The target is the histidine kinase-, DNA gyrase B-, and HSP90-like ATPase from Bacillota, possibly just one domain of it.

Target sequence: MRSEKSKIQGIVKELMSNSLNAGATEIKVQVDRGKEKTVIKVTDNGKGMDEKTLKGVLDLLNQPRRDELEDYYGGLAGDSQTASGLNIVGMLVDEAKVFSEEGKGTTVEVVRYKR

Starting minibinder: DSEREKEEEIEREIEELAEEIKAAIEEAEEEGGGPPPPPPDLRKIIERLLSLLLELIDLFLDGGPDSFEIEFRLN

Structure prediction before any mutation:
Amino acid sequence: MRSEKSKIQGIVKELMSNSLNAGATEIKVQVDRGKEKTVIKVTDNGKGMDEKTLKGVLDLLNQPRRDELEDYYGGLAGDSQTASGLNIVGMLVDEAKVFSEEGKGTTVEVVRYKR
Amino acid sequence: DSEREKEEEIEREIEELAEEIKAAIEEAEEEGGGPPPPPPDLRKIIERLLSLLLELIDLFLDGGPDSFEIEFRLN
């Protein structure tokens, strides 16, 4: 069974990897572990996304959280070449917001409630 | 303690990588002079940067504050 720390670590890894792959030269990672929820926010100045891509990313990130897959978190996240990193993040979080504009960069904010 | 020493070492390595990239960019923009060293392999440097930033995240998750922020900039 994976720890809550390990799940947060993997979420951050996948989001940062996406920022670097988008050509970002500036990345800010914010983590707030409260009593009721953890909020993770990653902001970058990478290439950004067009409207169609953004819609697809939002759909992936806002899929239902899947507690039954949490035990795979470390393996799948560490091996993102075999699976979409944003799909993995979507399965681990309860809520997601994405703000992105082509040429400006991207901000992803995800929320994971403690259960 | 040793966690603080690890954090400081990781931050130092991040700063060294950032300065190496900055120097390579500045040399590419300058005219003349002797031959500069070859630019670093940016893909490998980016992969190492990701690894170091993740190590720093791990240290904060293990024993750091409940809320934290890490910022990386090349410029």

All structures and outcomes described here come from a model's predictions, and none has been measured in an experiment.

## Variant 1: position 69

What does E69->A do on the binder's strand? The replacement is predicted to be tolerated, and the starting design remains the running best. The glutamate touches target K28 and hydrogen-bonds to Q30, whereas alanine only rests against Q30. That hydrogen bond appears to be worth little, perhaps because water can satisfy the same polar groups.

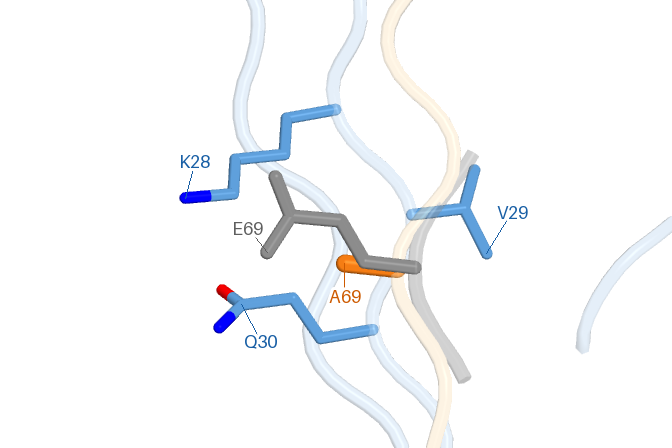
E69->A near target K28, V29 and Q30, with the old side chain gray, the new one orange and target residues blue. Here and below, any dashes link polar atoms that lie close in one sampled model; only those that persist from model to model count as bonds in the text.

## Variant 2: positions 57, 60 and 62

How do I57->V, F60->V and D62->Y fare together in the binder's second helix? Predicted affinity decreases, so none is kept. Contact with target V12, a backbone hydrogen bond to R33 and a salt bridge with K5 disappear, respectively. Binder L61 and P65 also lose their backbone bonds to target R33. This end of the helix seems to loosen, though no single replacement can be blamed.

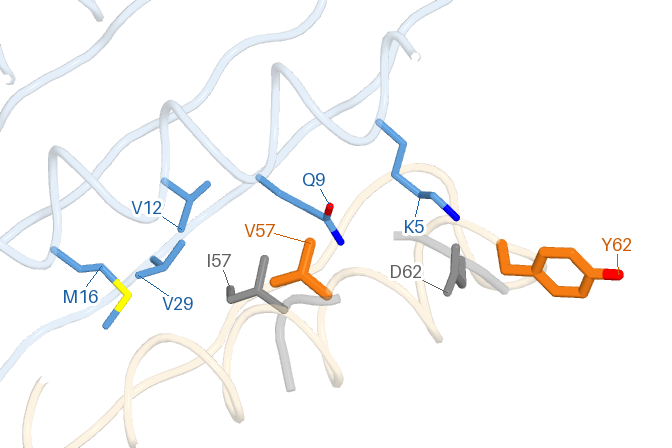
I57->V and D62->Y with target K5, Q9, V12, M16 and V29.

## Variant 3: positions 71 and 72

What follows from E71->K and F72->N on the strand? The pair brings a predicted loss and is dropped. Binder E71 lies against target K28, and F72 pairs backbone to backbone with I27, but the variant cannot be placed reliably on the target. Possibly lysine repels K28, or asparagine, small and polar, is a poor substitute for the aromatic ring.

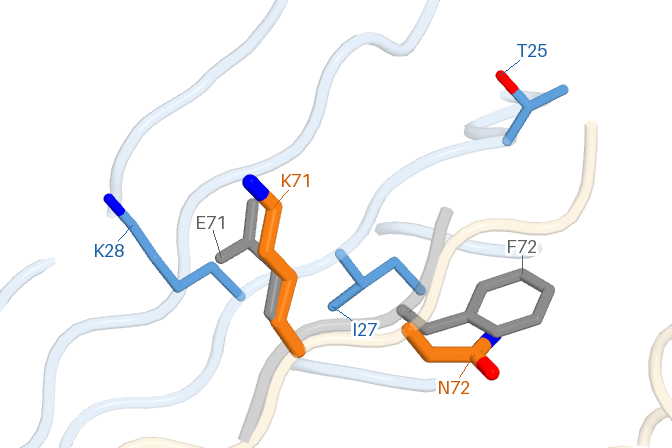
F72->N and E71->K with target T25, I27 and K28.

## Variant 4: position 70

Does removing one carbon from the strand, with I70->V, matter? It is predicted to destabilize the complex, and isoleucine stays. Both residues make the same backbone pairing with target V29. Elsewhere, contact with target Q9 shifts from binder D58 and L61 to L54, and S67 loses its hydrogen bond to target D32. The local contacts do not explain the loss, although valine may leave space unfilled.

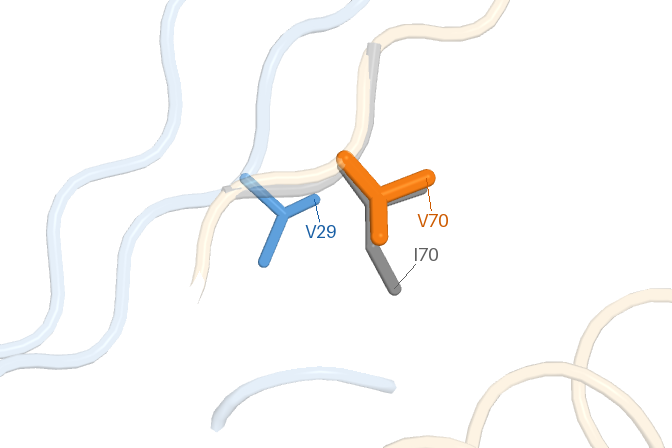
I70->V beside target V29.

## Variant 5: positions 66 and 70

What about D66->P in the loop before the strand, together with I70->F? The result is a predicted gain, and this variant becomes the running best. Proline preserves the backbone bond with target R33, though not the aspartate's additional packing. Phenylalanine keeps the pairing with target V29 and now presses against that residue too, while binder L53 reaches target V12. Better filling by the ring and a stiffer loop are both plausible contributors.

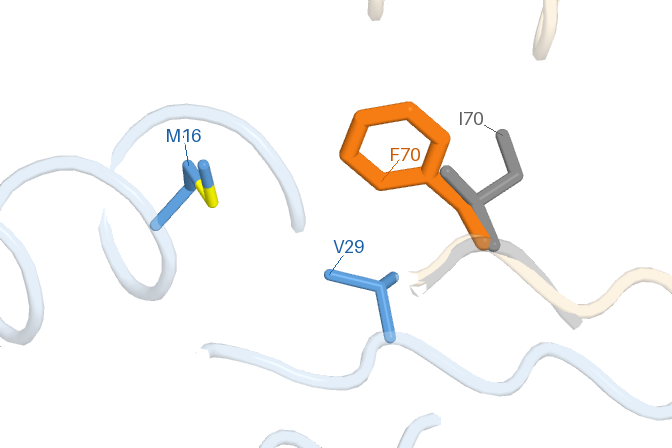
I70->F with target M16 and V29.

## Variant 6: positions 43, 57 and 62

How does the second helix respond to R43->T, I57->S and D62->E? Predicted affinity decreases sharply, and the running best stands. Binder R43 has no persistent target contact, I57 sits against target Q9 and V12, and D62 forms a salt bridge with K5. The variant has no dependable binding geometry. Since glutamate preserves the charge, polar serine facing V12 is the likeliest culprit, but its effect is not isolated.

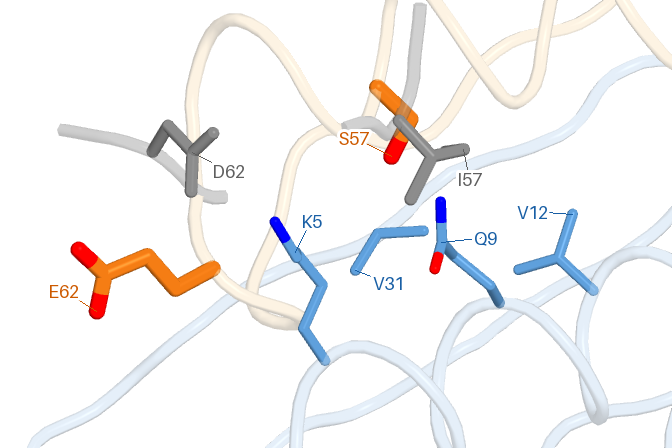
I57->S and D62->E, laid onto the earlier design's pose, with target K5, Q9, V12 and V31.

## Variant 7: position 72

What happens with F72->M, which trades a ring for a flexible hydrophobic chain? The variant is inferior by the score and is set aside. In the running best, F72 spans target M16, L20 and I27. Methionine retains the backbone pairing and packing with I27 but loses the other partners. This suggests that the site needs a broad side chain to bridge the target's strand and helix.

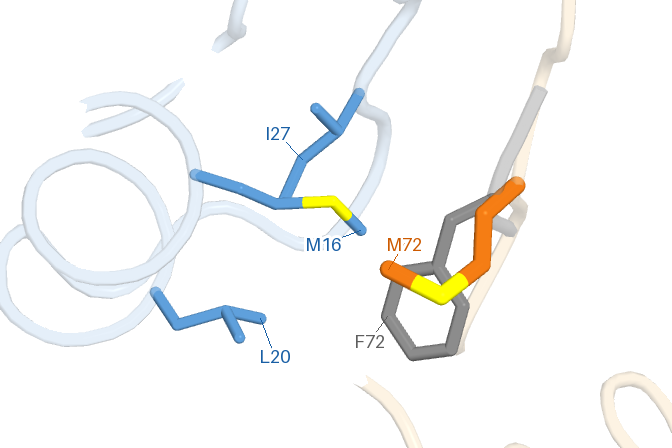
F72->M with target M16, L20 and I27.

## Variant 8: position 69

What is the effect of E69->V on the strand? Predicted affinity increases, and valine joins the running best. The glutamate, which in this background forms a salt bridge with target K28, gives way to a residue that simply leans on the lysine. The contacts alone do not account for the gain. Valine's branched side chain favors a strand conformation, which could explain why it helps where alanine made no clear difference.

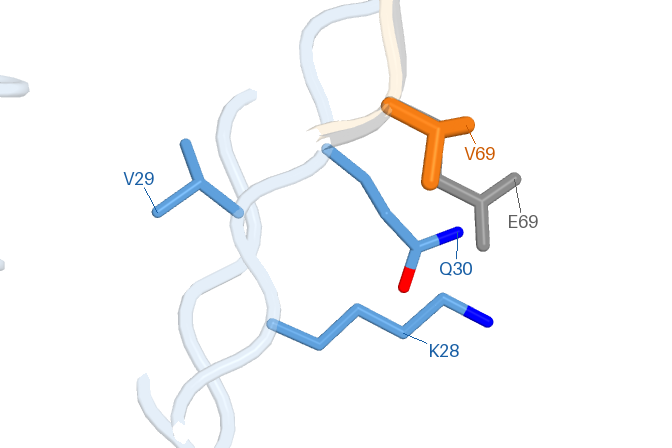
E69->V with target K28, V29 and Q30.

## Variant 9: position 67

How does S67->D play out at the start of the strand? It is predicted to be very damaging, so serine is retained. The serine hydrogen-bonds to target D32, while aspartate touches D32 without that bond. Binder L54 also loses its hold on target Q9. The likely cause is that a hydrogen-bond donor has become a negative charge next to another negative charge.

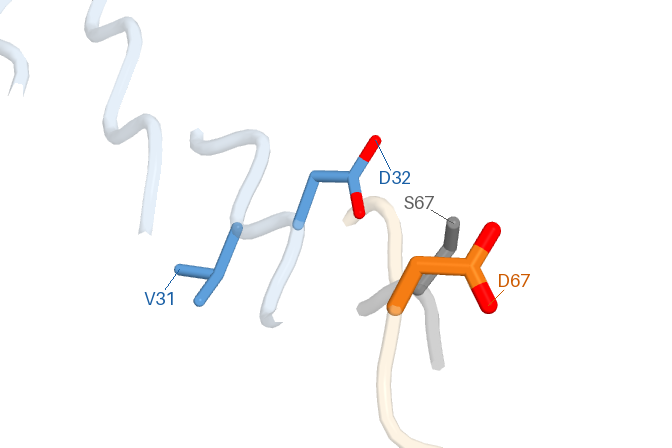
S67->D with target V31 and D32.

## Variant 10: positions 50 and 53

What comes of enlarging one helix residue and shrinking another, with L50->Y and L53->A? A large predicted loss follows, and both leucines stay. Binder L50 touches target K13 and M16, but tyrosine meets L20 instead. Alanine at 53 keeps M16 and loses V12, and the binder's contacts with target Q9 from L54 and I57 vanish. The two helices probably mesh less well, through either replacement or both.

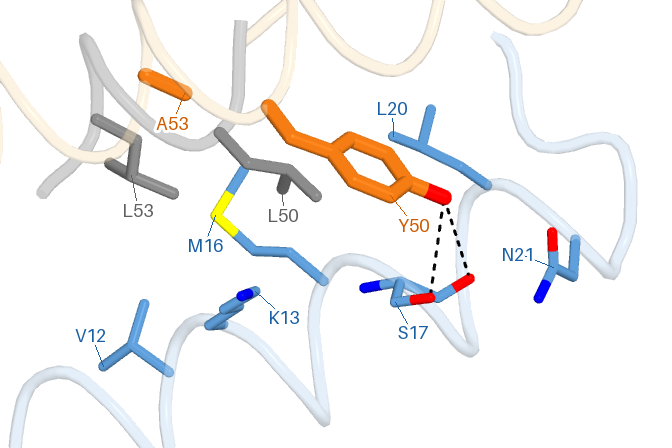
L50->Y and L53->A with target V12, K13, M16, S17, L20 and N21.

## Variant 11: position 35

Does P35->G, in the binder's proline-rich loop, change anything? Predicted affinity is essentially unchanged, and the running best keeps its proline. Neither residue makes lasting contact with the target. Glycine allows far more backbone freedom, but away from the interface this seems to matter little.

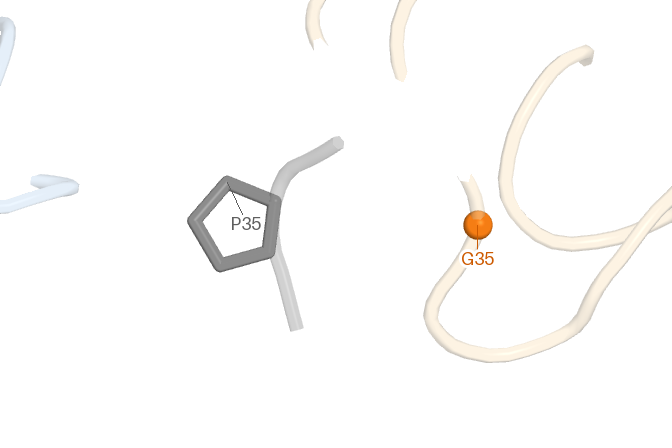
P35->G, with the old binder laid onto the new pose and no target residue near enough to draw.

## Variant 12: positions 65 and 74

What do P65->L and L74->T do in the loops flanking the strand? Together they are predicted to stabilize the complex, and both are carried forward. Leucine at 65 maintains the backbone bond to target R33. Threonine at 74 keeps the pairing with target T25 but gives up the leucine's packing there. Binder N75 now reaches target T25 and E26, and L49 reaches L20. The binder's tail may settle better, though the credit cannot be divided.

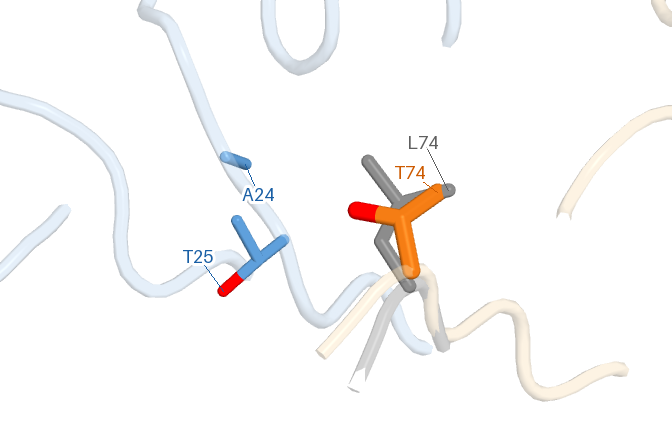
L74->T with target A24 and T25.

## Variant 13: positions 57 and 66

How do two tyrosines fare, I57->Y in the helix and P66->Y in the loop? They are predicted to destabilize the complex severely, and neither is adopted. Binder I57 nestles against target Q9 and V12, and P66 makes a backbone bond with R33. With the tyrosines, the model finds no convincing docked arrangement. A ring may be too bulky at 57, and losing proline may also unsettle the loop.

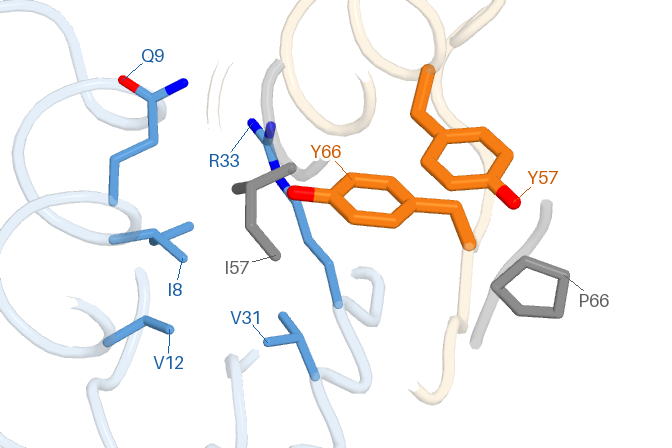
P66->Y and I57->Y with target I8, Q9, V12, V31 and R33.

## Variant 14: positions 54, 57 and 67

What results from L54->A and I57->V in the helix, plus S67->T on the strand? The combination is predicted to be advantageous and becomes the running best. Alanine retains the backbone bond to target Q9 and the contact with K13, and valine still touches Q9 and V12. Threonine preserves the hydrogen bond to target D32 while adding contact with Q30. Binder D58 now bonds to target Q9, and F70 reaches M16.

Smaller side chains may let the helices sit closer, or threonine may firm up the strand. I57->V also appeared in the losing variant 2, so its accompanying replacements or the background evidently matter.

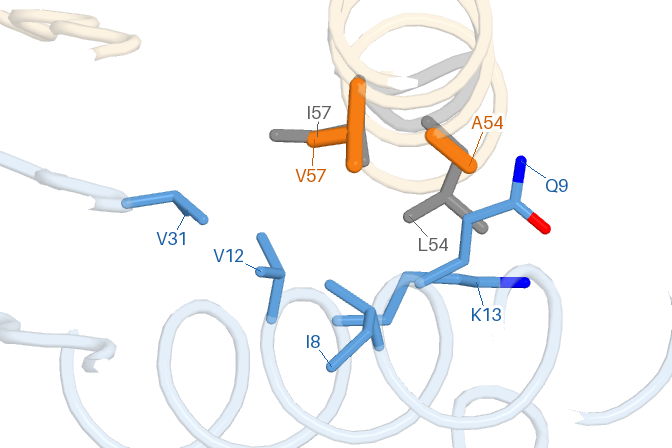
I57->V and L54->A with target I8, Q9, V12, K13 and V31.

## Variant 15: positions 50, 72 and 75

Where do L50->I, F72->I and N75->G lead? Predicted affinity decreases steeply, leaving the running best in place. Isoleucine at 50 exchanges target M16 for L20. At 72, isoleucine keeps M16 and the backbone pairing but no longer packs against L20 or I27. Glycine at the binder's end forfeits the hydrogen bonds to target T25 and E26. Any of these could contribute, and the reduced reach at 72 echoes the methionine result.

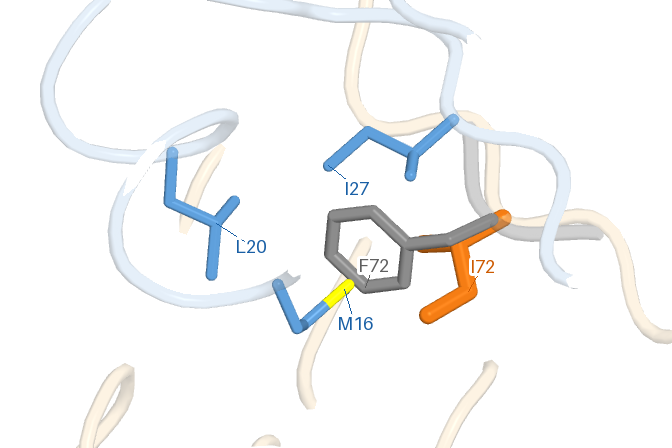
F72->I with target M16, L20 and I27.

## Variant 16: positions 61, 70 and 74

How about L61->M, F70->I and T74->V, spread across helix, strand and tail? This variant is far inferior by the score and is discarded. Methionine reproduces the leucine's contacts with target K5, I8 and R33. Isoleucine holds V29 but misses M16, and valine adds packing with T25. Binder N75 lets go of target E26, and D58 loses its salt bridge with K5. The loss fits a preference for the larger residue at 70, without proving it.

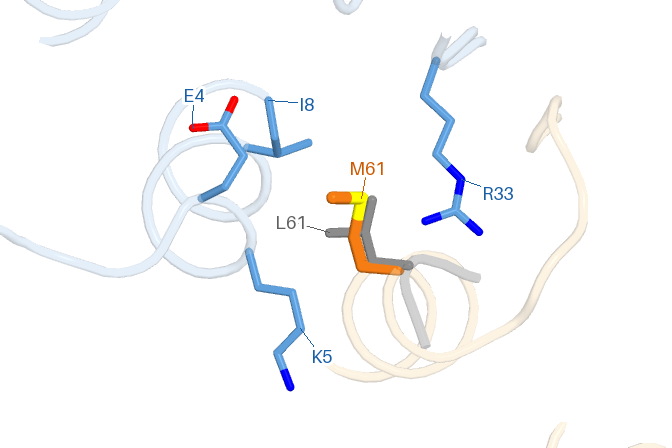
L61->M with target E4, K5, I8 and R33.

## Variant 17: positions 53 and 71

What is the outcome of L53->V in the helix with E71->T on the strand? The pair is predicted to be tolerated, and the running best is unchanged. Valine keeps target M16 but loses V12, and threonine only grazes E26, I27 and K28. Binder F70 loses its packing with target M16 and V29, while L49 picks up M16. Why these losses cost so little is unclear, but they caution against judging a design by any one contact.

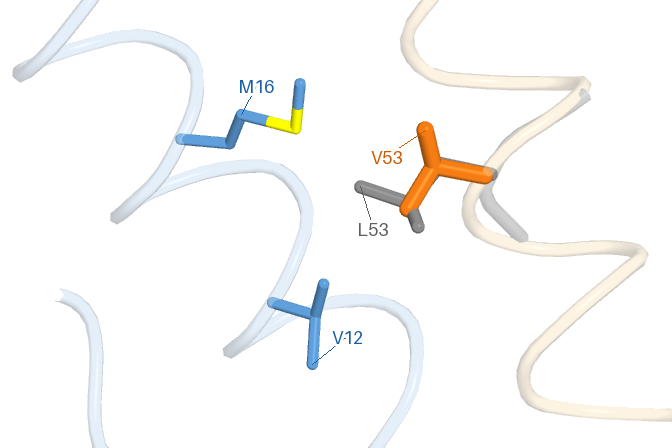
L53->V with target V12 and M16.

## Variant 18: positions 50 and 74

What happens with L50->Q in the helix and T74->Q in the tail? The pair produces a large predicted loss and is not kept. Glutamine at 50 gains a hydrogen bond to the backbone of target K13 but loses M16. Glutamine at 74 adds packing with target T25, while binder N75 loses its hydrogen bond there. Every substitute for L50 has lost M16, suggesting that leucine's shape suits this spot, although each came with other replacements.

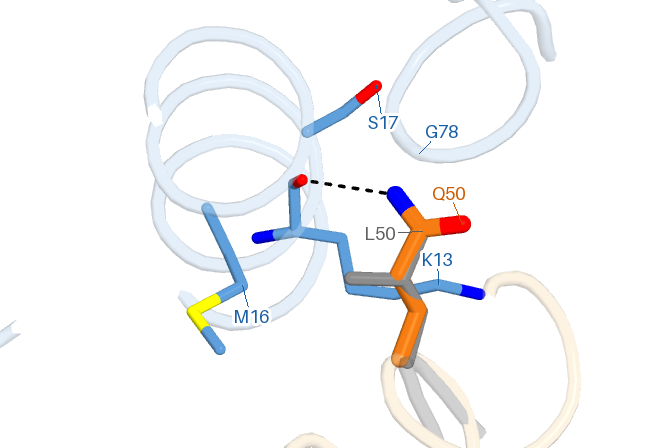
L50->Q with target K13, M16, S17 and G78.

## The overall best and what the target wants

The best design is variant 14, which carries L54->A, I57->V, P65->L, D66->P, S67->T, E69->V, I70->F and L74->T. It shows a large predicted gain over the start, and its interface is modelled with confidence.

Final sequence: DSEREKEEEIEREIEELAEEIKAAIEEAEEEGGGPPPPPPDLRKIIERLLSLLAELVDLFLDGGLPTFVFEFRTN

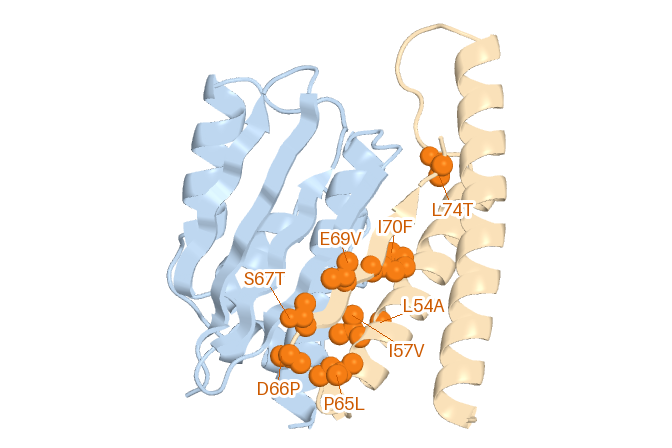
The whole final complex, with the target pale blue, the binder pale orange and side chains that differ from the start as orange spheres.

The predictions favor a binder that pairs its backbone with the target's strand from T25 to R33 and lays a helix along the target's helix from K5 to L20. Between them, phenylalanines at binder positions 70 and 72 reach target M16, L20, I27 and V29. The smaller residues tried at 72 all belong to losing variants, as do those that shrink position 70.

On the binder's helix, the predictions favor leucine at 50 against target M16, leucine or valine at 53, and a compact hydrophobic residue at 57 facing V12. Alanine is enough at 54. The best design also keeps L61 against target I8 and acidic residues at 58 and 62 beside K5.

Along the strand, they favor a small hydroxyl-bearing side chain at binder position 67 for target D32, and valine over glutamate at 69. The tail's T74 and N75 lie along target T25 and E26, though neither is tested alone. The clearest thing to avoid is aspartate at 67. Combined replacements also warn against serine or tyrosine at 57 and against giving up L50.